A methionine, long, flexible and greasy, lies right beside a negatively charged aspartate on the surface we are looking at today. That surface belongs to our target, a bacterial anti-sigma factor antagonist, and facing it is a 73-residue minibinder. All the structures here are computed, and computation rather than measurement also decides whether a swap strengthens, weakens or maintains binding.

Here is the target: MFNTMRIEIEAPTSAGQAVIQLHGKLDANTTMIVEQTLLSEIAAGQKHLVIDCANMDFISSAGLKALIMAIKKTKVFGGTITLVALQKNVKDVLDMSGLLPLFIIQDTRAGTAK

And here is the starting binder: SEEERERLKKELREKKRLVLQLEIFFLMMKDKEFVRFVINLFPAIKEYYKKGKVKEEYEQSKKEVKELEEKLQ

Here is the predicted structure of the unmutated complex.
Amino acid sequence: MFNTMRIEIEAPTSAGQAVIQLHGKLDANTTMIVEQTLLSEIAAGQKHLVIDCANMDFISSAGLKALIMAIKKTKVFGGTITLVALQKNVKDVLDMSGLLPLFIIQDTRAGTAK
Amino acid sequence: SEEERERLKKELREKKRLVLQLEIFFLMMKDKEFVRFVINLFPAIKEYYKKGKVKEEYEQSKKEVKELEEKLQ
């Protein structure tokens, strides 16, 4: 079955951050696979996730669940989630929900190389 | 009435925020290990949860959003 979400997992950065690209829409149809992918990376020991959002063009309330589950799990291990290159409509949803302060927000990956 | 229109826009934004937070709560409430986390994440919901009125507030807030949107057409 094809869905509207393609997920790419990159080799960790030189700083040891897991980088995950999201391509498409994060909604009720795709939130489960995104959630499972993020939680699996954290469970494998990736405390500091970088989510590249440049090609994610939509997020719904159901999609926000995946990010909330990931944030809760990273806090258990003292980790962080960085959202890179959020599109305006997606960033507006995160801001409206009150979730934006939970994440490190960056326009480009340059800030994640630390 | 420009002042009233701006007040209604602010009220609409706040009610939409509450509706969105309540939708997230209902998506997560069936998993009891996450209920406490979500309530602490959204303080506006915490008191409704303590009173057992989260569903009532959700339905009321949706009605209020529609009413505000009609006023701002």
């Amino acid at each position: 079955m094809f869905n509207t979400m393609r997920i790419e997992i990159e080799a960790p950065t030189s700083a040891g951050q897991a980088v995950i690209q999201l391509h498409g829409k994060l909604d009720a149809n795709t939130t489960m696979i995104v959630e499972q992918t993020l939680l699996s990376e954290i469970a494998a020991g990736q405390k500091h996730l970088v989510i590249d959002c440049a090609n994610m063009d939509f997020i719904s309330s159901a999609g926000l669940k995946a990010l909330i589950m990931a944030i809760k799990k990273t806090k258990v291990f003292g980790g962080t989630i960085t959202l890179v290159a959020l599109q305006k409509n997606v960033k507006d949803v995160l801001d409206m929900s009150g979730l934006l302060p939970l994440f490190i927000i960056q326009d480009t990956r340059a800030g994640t190389a630390k | 009435s420009e002042e009233e229109r701006e007040r209604l826009k602010k009220e609409l934004r706040e009610k939409k925020r509450l509706v969105l937070q309540l939708e997230i709560f209902f998506l997560m409430m069936k998993d009891k290990e996450f209920v406490r986390f979500v309530i602490n994440l959204f303080p506006a919901i915490k008191e409704y949860y303590k009173k057992g009125k989260v569903k009532e507030e959700y339905e009321q807030s949706k009605k209020e959003v529609k009413e505000l949107e009609e006023k701002l057409q």

Our methionine is the target's M96, and the aspartate is D95. The binder's first helix runs past them and on to the target's S61, L64 and I68. Its second helix meets the target's I68, M69, K72, L99 and L102. Each trial makes one swap in the binder's best design so far, which I call the parent.

We begin on the first helix with L27H, which is superior by the score. The leucine simply rests against the target's A62. Histidine keeps that contact, adds S61, and hydrogen bonds to both S61 and the backbone of A62. Binder L20 lets go of target L64, and binder I24 of target I68, but the new polar bonds seem to outweigh those losses. H27 joins the parent.

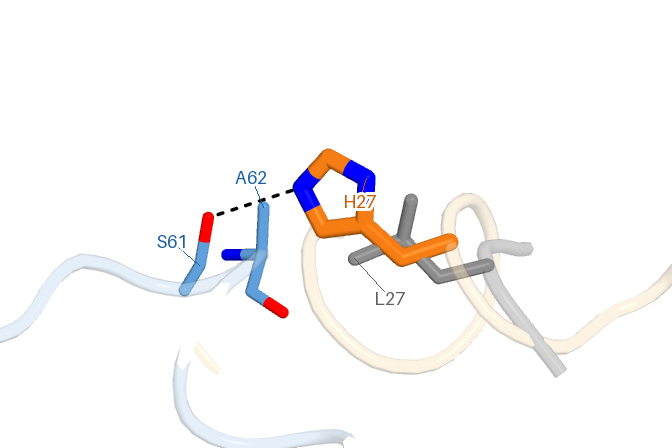
L27H beside the target's S61 and A62, with the old side chain in gray, the new one in orange and target residues in blue. Only one of the repeated predictions is pictured each time, with dashes for its possible hydrogen bonds; only those that persist from model to model count as bonds in the text.

On the second helix, F37E is inferior by the score. Phenylalanine lies against the target's I68 and K72, whereas glutamate keeps only K72. You might expect an acid to pair with that lysine, yet no salt bridge appears. Binder L41 picks up I68, but H27 and F34 each give up a contact. The ring's broad nonpolar face probably suits this patch better than a charge, and F37 stays.

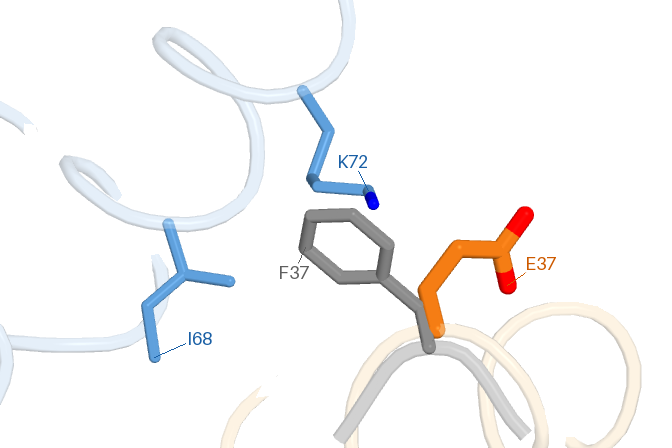
F37E with the target's I68 and K72.

Near the start of the first helix, E2S is level with the parent by the score. Neither glutamate nor serine makes a lasting contact with the target, so there is little for the swap to disturb. We keep E2.

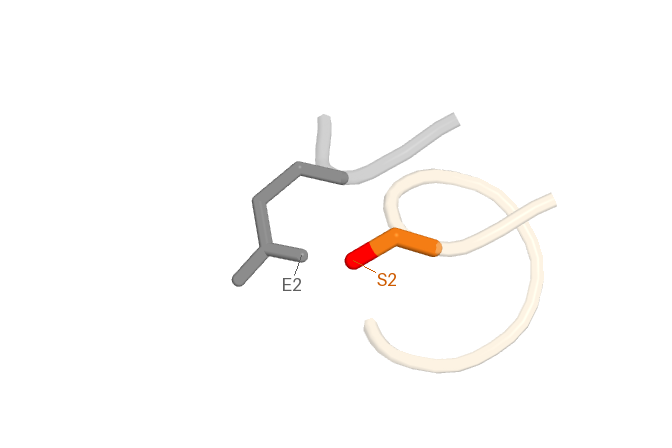
E2S, with no target residue near enough to draw.

Back at position 27, the score rates H27Y inferior. Tyrosine leans on the target's A62 and K65, but both of histidine's hydrogen bonds are gone. Its hydroxyl sits at the far end of a longer side chain, presumably in the wrong place to replace them. The histidine remains.

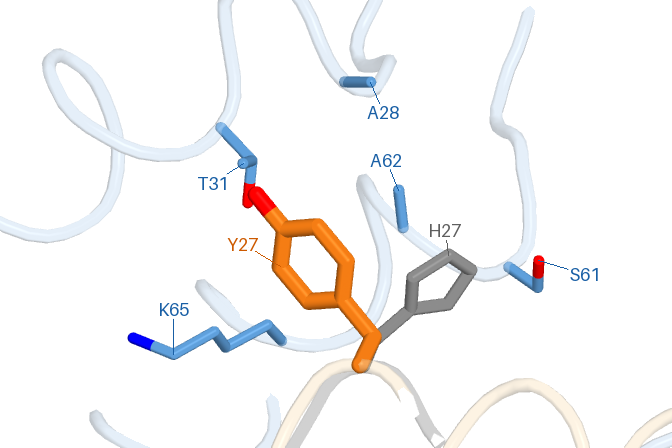
H27Y among the target's A28, T31, S61, A62 and K65.

The next trial, L41M on the second helix, comes out inferior by the score. In this parent the leucine touches the target's L102, while methionine reaches I68 and L99 as well. The contacts don't explain the result, though holding a more flexible chain still may carry a cost. L41 is retained.

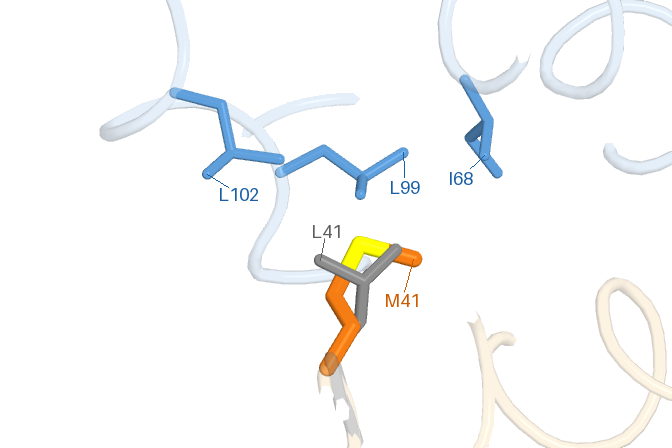
L41M with the target's I68, L99 and L102.

On the first helix, K16F gives a design that is inferior by the score. Lysine only grazes the target's M96, and phenylalanine settles against it. Aromatic rings often pair well with methionine, so this contact leaves the drop unexplained. The parent keeps its lysine.

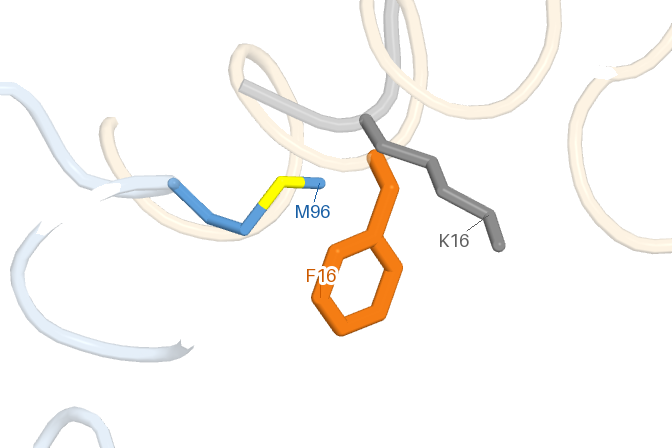
K16F next to the target's M96.

One residue along, R17G proves superior by the score. Arginine lies on the target's M96 and hydrogen bonds to the backbone of D95 and M96; glycine just brushes M96 and S97. So we lose bonds and introduce a residue that usually destabilizes helices. But binder I24 regains target I68, which suggests that removing the bulk lets the helix seat better. G17 is carried forward.

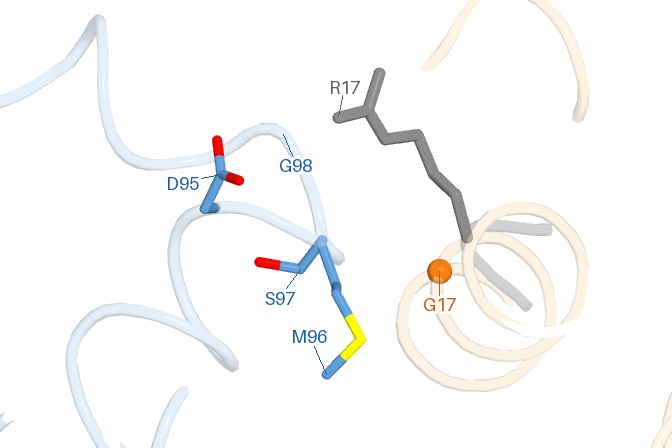
R17G facing the target's D95, M96, S97 and G98.

Now L20Q, in the middle of that helix, is far inferior by the score. Leucine nestles among the target's S61, V93, M96 and S97. Glutamine finds no stable contact, and the binder adopts a different pose. A polar amide seems a poor substitute for a side chain that covers this much greasy surface. L20 stays.

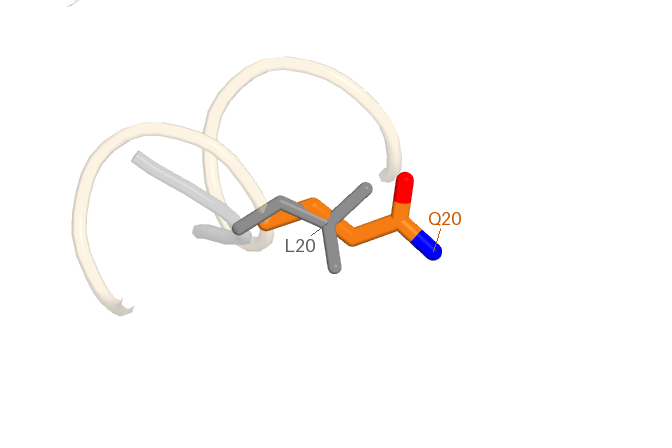
L20Q, with the old binder overlaid on the new pose and no target residue close enough to show.

With E23R, about a turn further on, the design is inferior by the score, and by a wide margin. Glutamate touches the target's S61 and hydrogen bonds to it, while arginine holds nothing consistently. The pose shifts, taking binder M28 off target I68 and M69, and binder F34 off target K72. The carboxylate, which can accept a bond from the serine hydroxyl, probably helps position the helix. We keep E23.

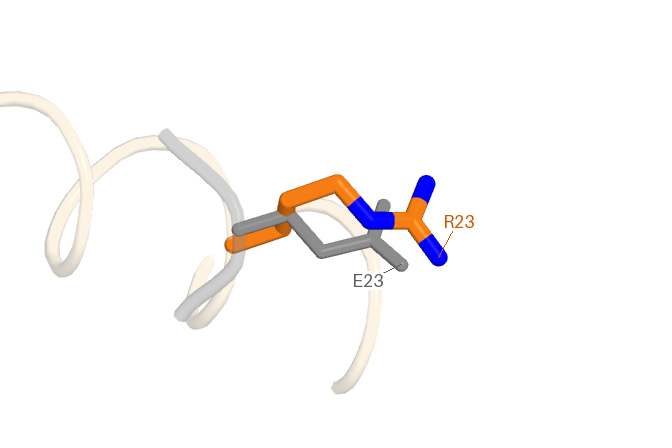
E23R, with the old binder superimposed on the new pose and no target residue within drawing range.

Earlier in the helix, R13Y is about equal to the parent by the score. Arginine forms salt bridges with the target's D92 and D95 and rests on M96. Tyrosine gives up the salt bridges but hydrogen bonds to D95 and still covers M96, apparently a fair exchange. With nothing gained, R13 remains.

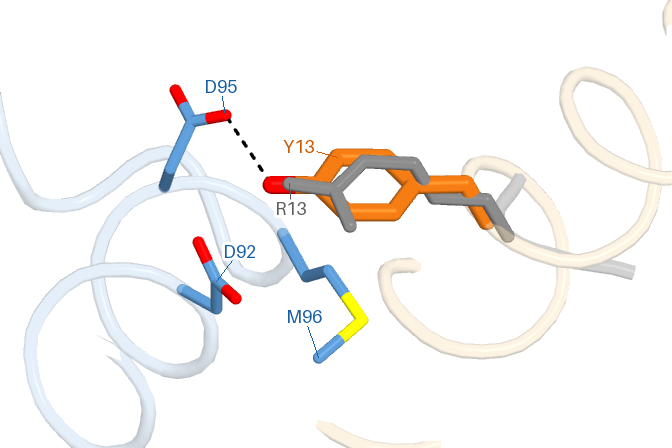
R13Y with the target's D92, D95 and M96.

We return to position 20 with L20T, which the score finds far inferior. Of leucine's partners on the target, threonine keeps only S97, and binder H27 loses its hydrogen bond to target S61. This shorter, partly polar side chain likely cannot reach V93 and M96. The leucine stays in the parent.

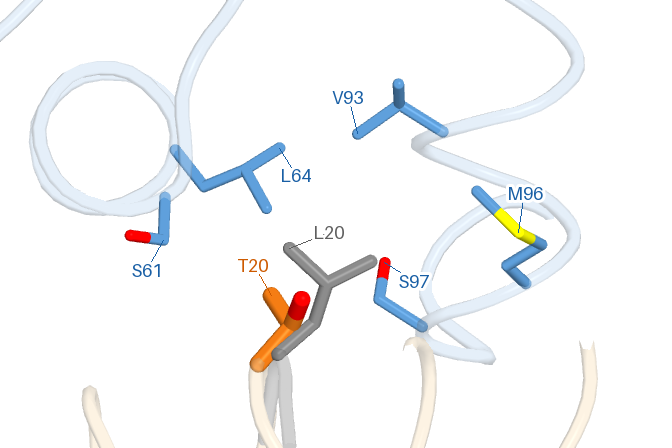
L20T among the target's S61, L64, V93, M96 and S97.

A turn away, I24F is greatly inferior by the score. Isoleucine sits against the target's L64 and I68, and phenylalanine keeps both while adding K65. Look at the neighbor, though: binder H27 loses both hydrogen bonds and its packing against target S61. My inference is that the larger ring props that part of the helix out of position. I24 is kept.

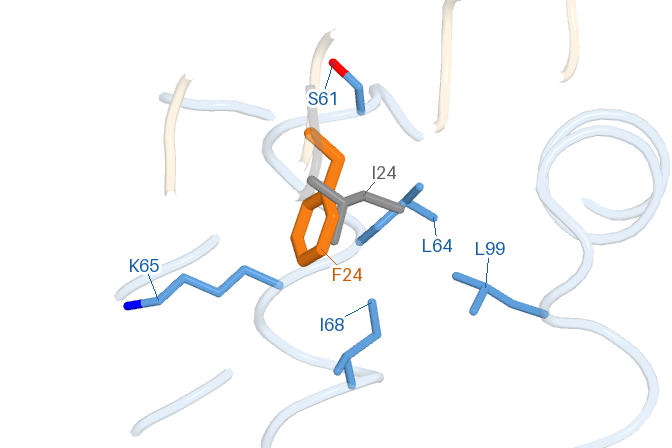
I24F with the target's S61, L64, K65, I68 and L99.

K16F comes up again, now in the parent carrying G17, and this time the score is essentially unchanged. Lysine here already lies against the target's M96, and phenylalanine does the same. The swap is not adopted, but notice that an edit's effect can apparently depend on the residue next door.

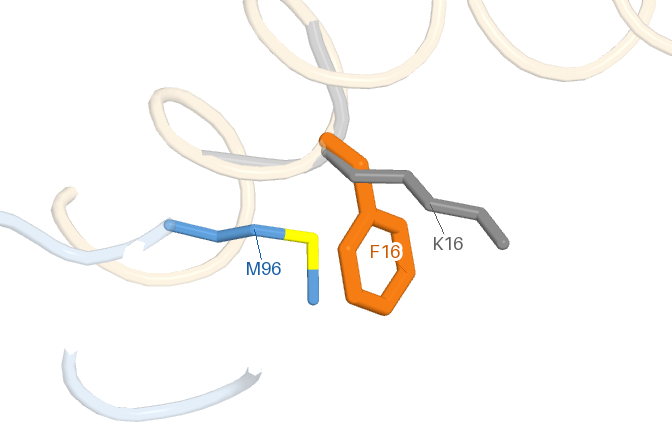
K16F in the G17 parent, beside the target's M96.

At the same position, K16M is on a par with the parent by the score. Methionine touches the target's M96 just as lysine does. The carbon stem of lysine may already supply what this contact needs, and K16 stays.

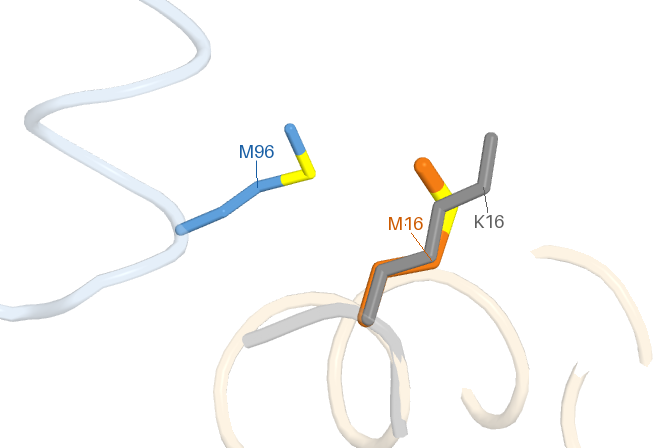
K16M alongside the target's M96.

The trial of L20D yields a design far inferior by the score. Leucine's contacts with the target's S61, V93, M96 and S97 all disappear, and the pose changes. Aspartate is short and charged, and burying it against nonpolar side chains would probably cost too much in lost hydration. The parent is unchanged.

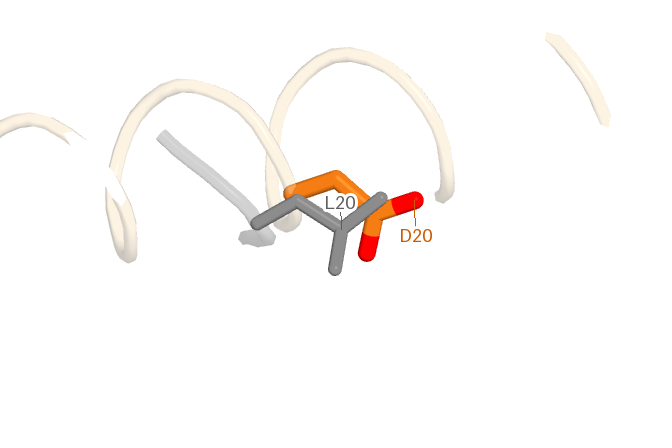
L20D, with the old binder laid over the new pose and no target residue near enough to appear.

By the score, L20S is very much inferior. Serine makes no persistent contact where leucine fills the patch, and the binder again sits differently. Serine is uncharged, so charge alone cannot account for these losses. What all four replacements seem to lack is leucine's nonpolar bulk, and L20 stays.

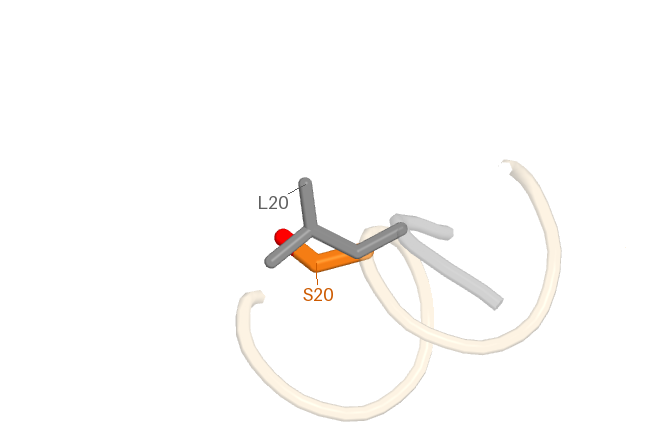
L20S, with the old binder aligned to the new pose and no target residue close enough to include.

R13Q leaves the design inferior by the score. Glutamine loses the salt bridges to the target's D92 and D95 and hardly reaches M96. Recall that tyrosine is tolerated, so positive charge appears dispensable provided the side chain still engages D95 and covers M96. We keep the arginine.

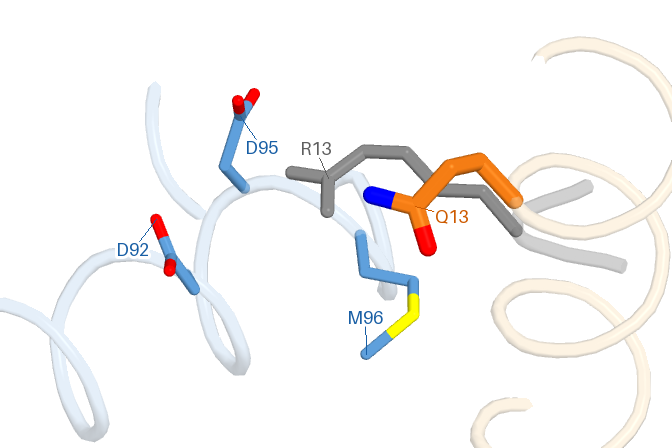
R13Q opposite the target's D92, D95 and M96.

On the second helix, F34N is superior by the score. Phenylalanine lies against the target's M69 and K72. Asparagine keeps M69 and hydrogen bonds to K72, although binder M28 slips off M69. An amide that can accept a bond from lysine plausibly suits this spot better than a ring. N34 is carried forward.

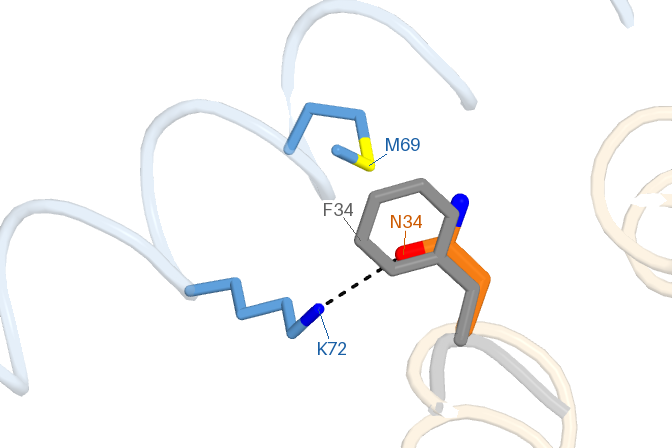
F34N with the target's M69 and K72.

That brings us to the best design, which combines L27H, R17G and F34N. It is far superior to the start by the score, and its interface is predicted with confidence.

Here is its sequence: SEEERERLKKELREKKGLVLQLEIFFHMMKDKENVRFVINLFPAIKEYYKKGKVKEEYEQSKKEVKELEEKLQ

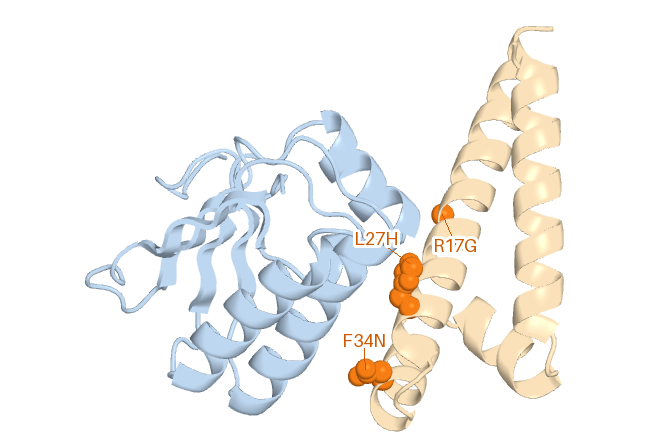
The whole final complex, with the target in pale blue, the binder in pale orange and the side chains that differ from the start as orange spheres.

So what does this target want? The predictions favor a closely fitted nonpolar center: binder L20 against target V93 and S97, I24 against L64 and I68, F37 against I68 and K72, and L41 against L102. Binder M28, F42 and Q21 also make contacts, but were never varied.

Around that center, the predictions favor well-placed polar partners: binder E23 and H27 for target S61 and the A62 backbone, and N34 for target K72. Facing the target's D95 and M96, position 13 does best with arginine or tyrosine and position 17 with glycine rather than arginine, after which position 16 tolerates lysine, methionine or phenylalanine.

Above all, they argue against polar or short side chains at binder position 20, a reversed charge at 23 and a bulky ring at 24. Tyrosine at 27, glutamate at 37, methionine at 41 and glutamine at 13 are also disfavored. Touching more of this target does not reliably improve predicted binding, so check what each swap does to its neighbors.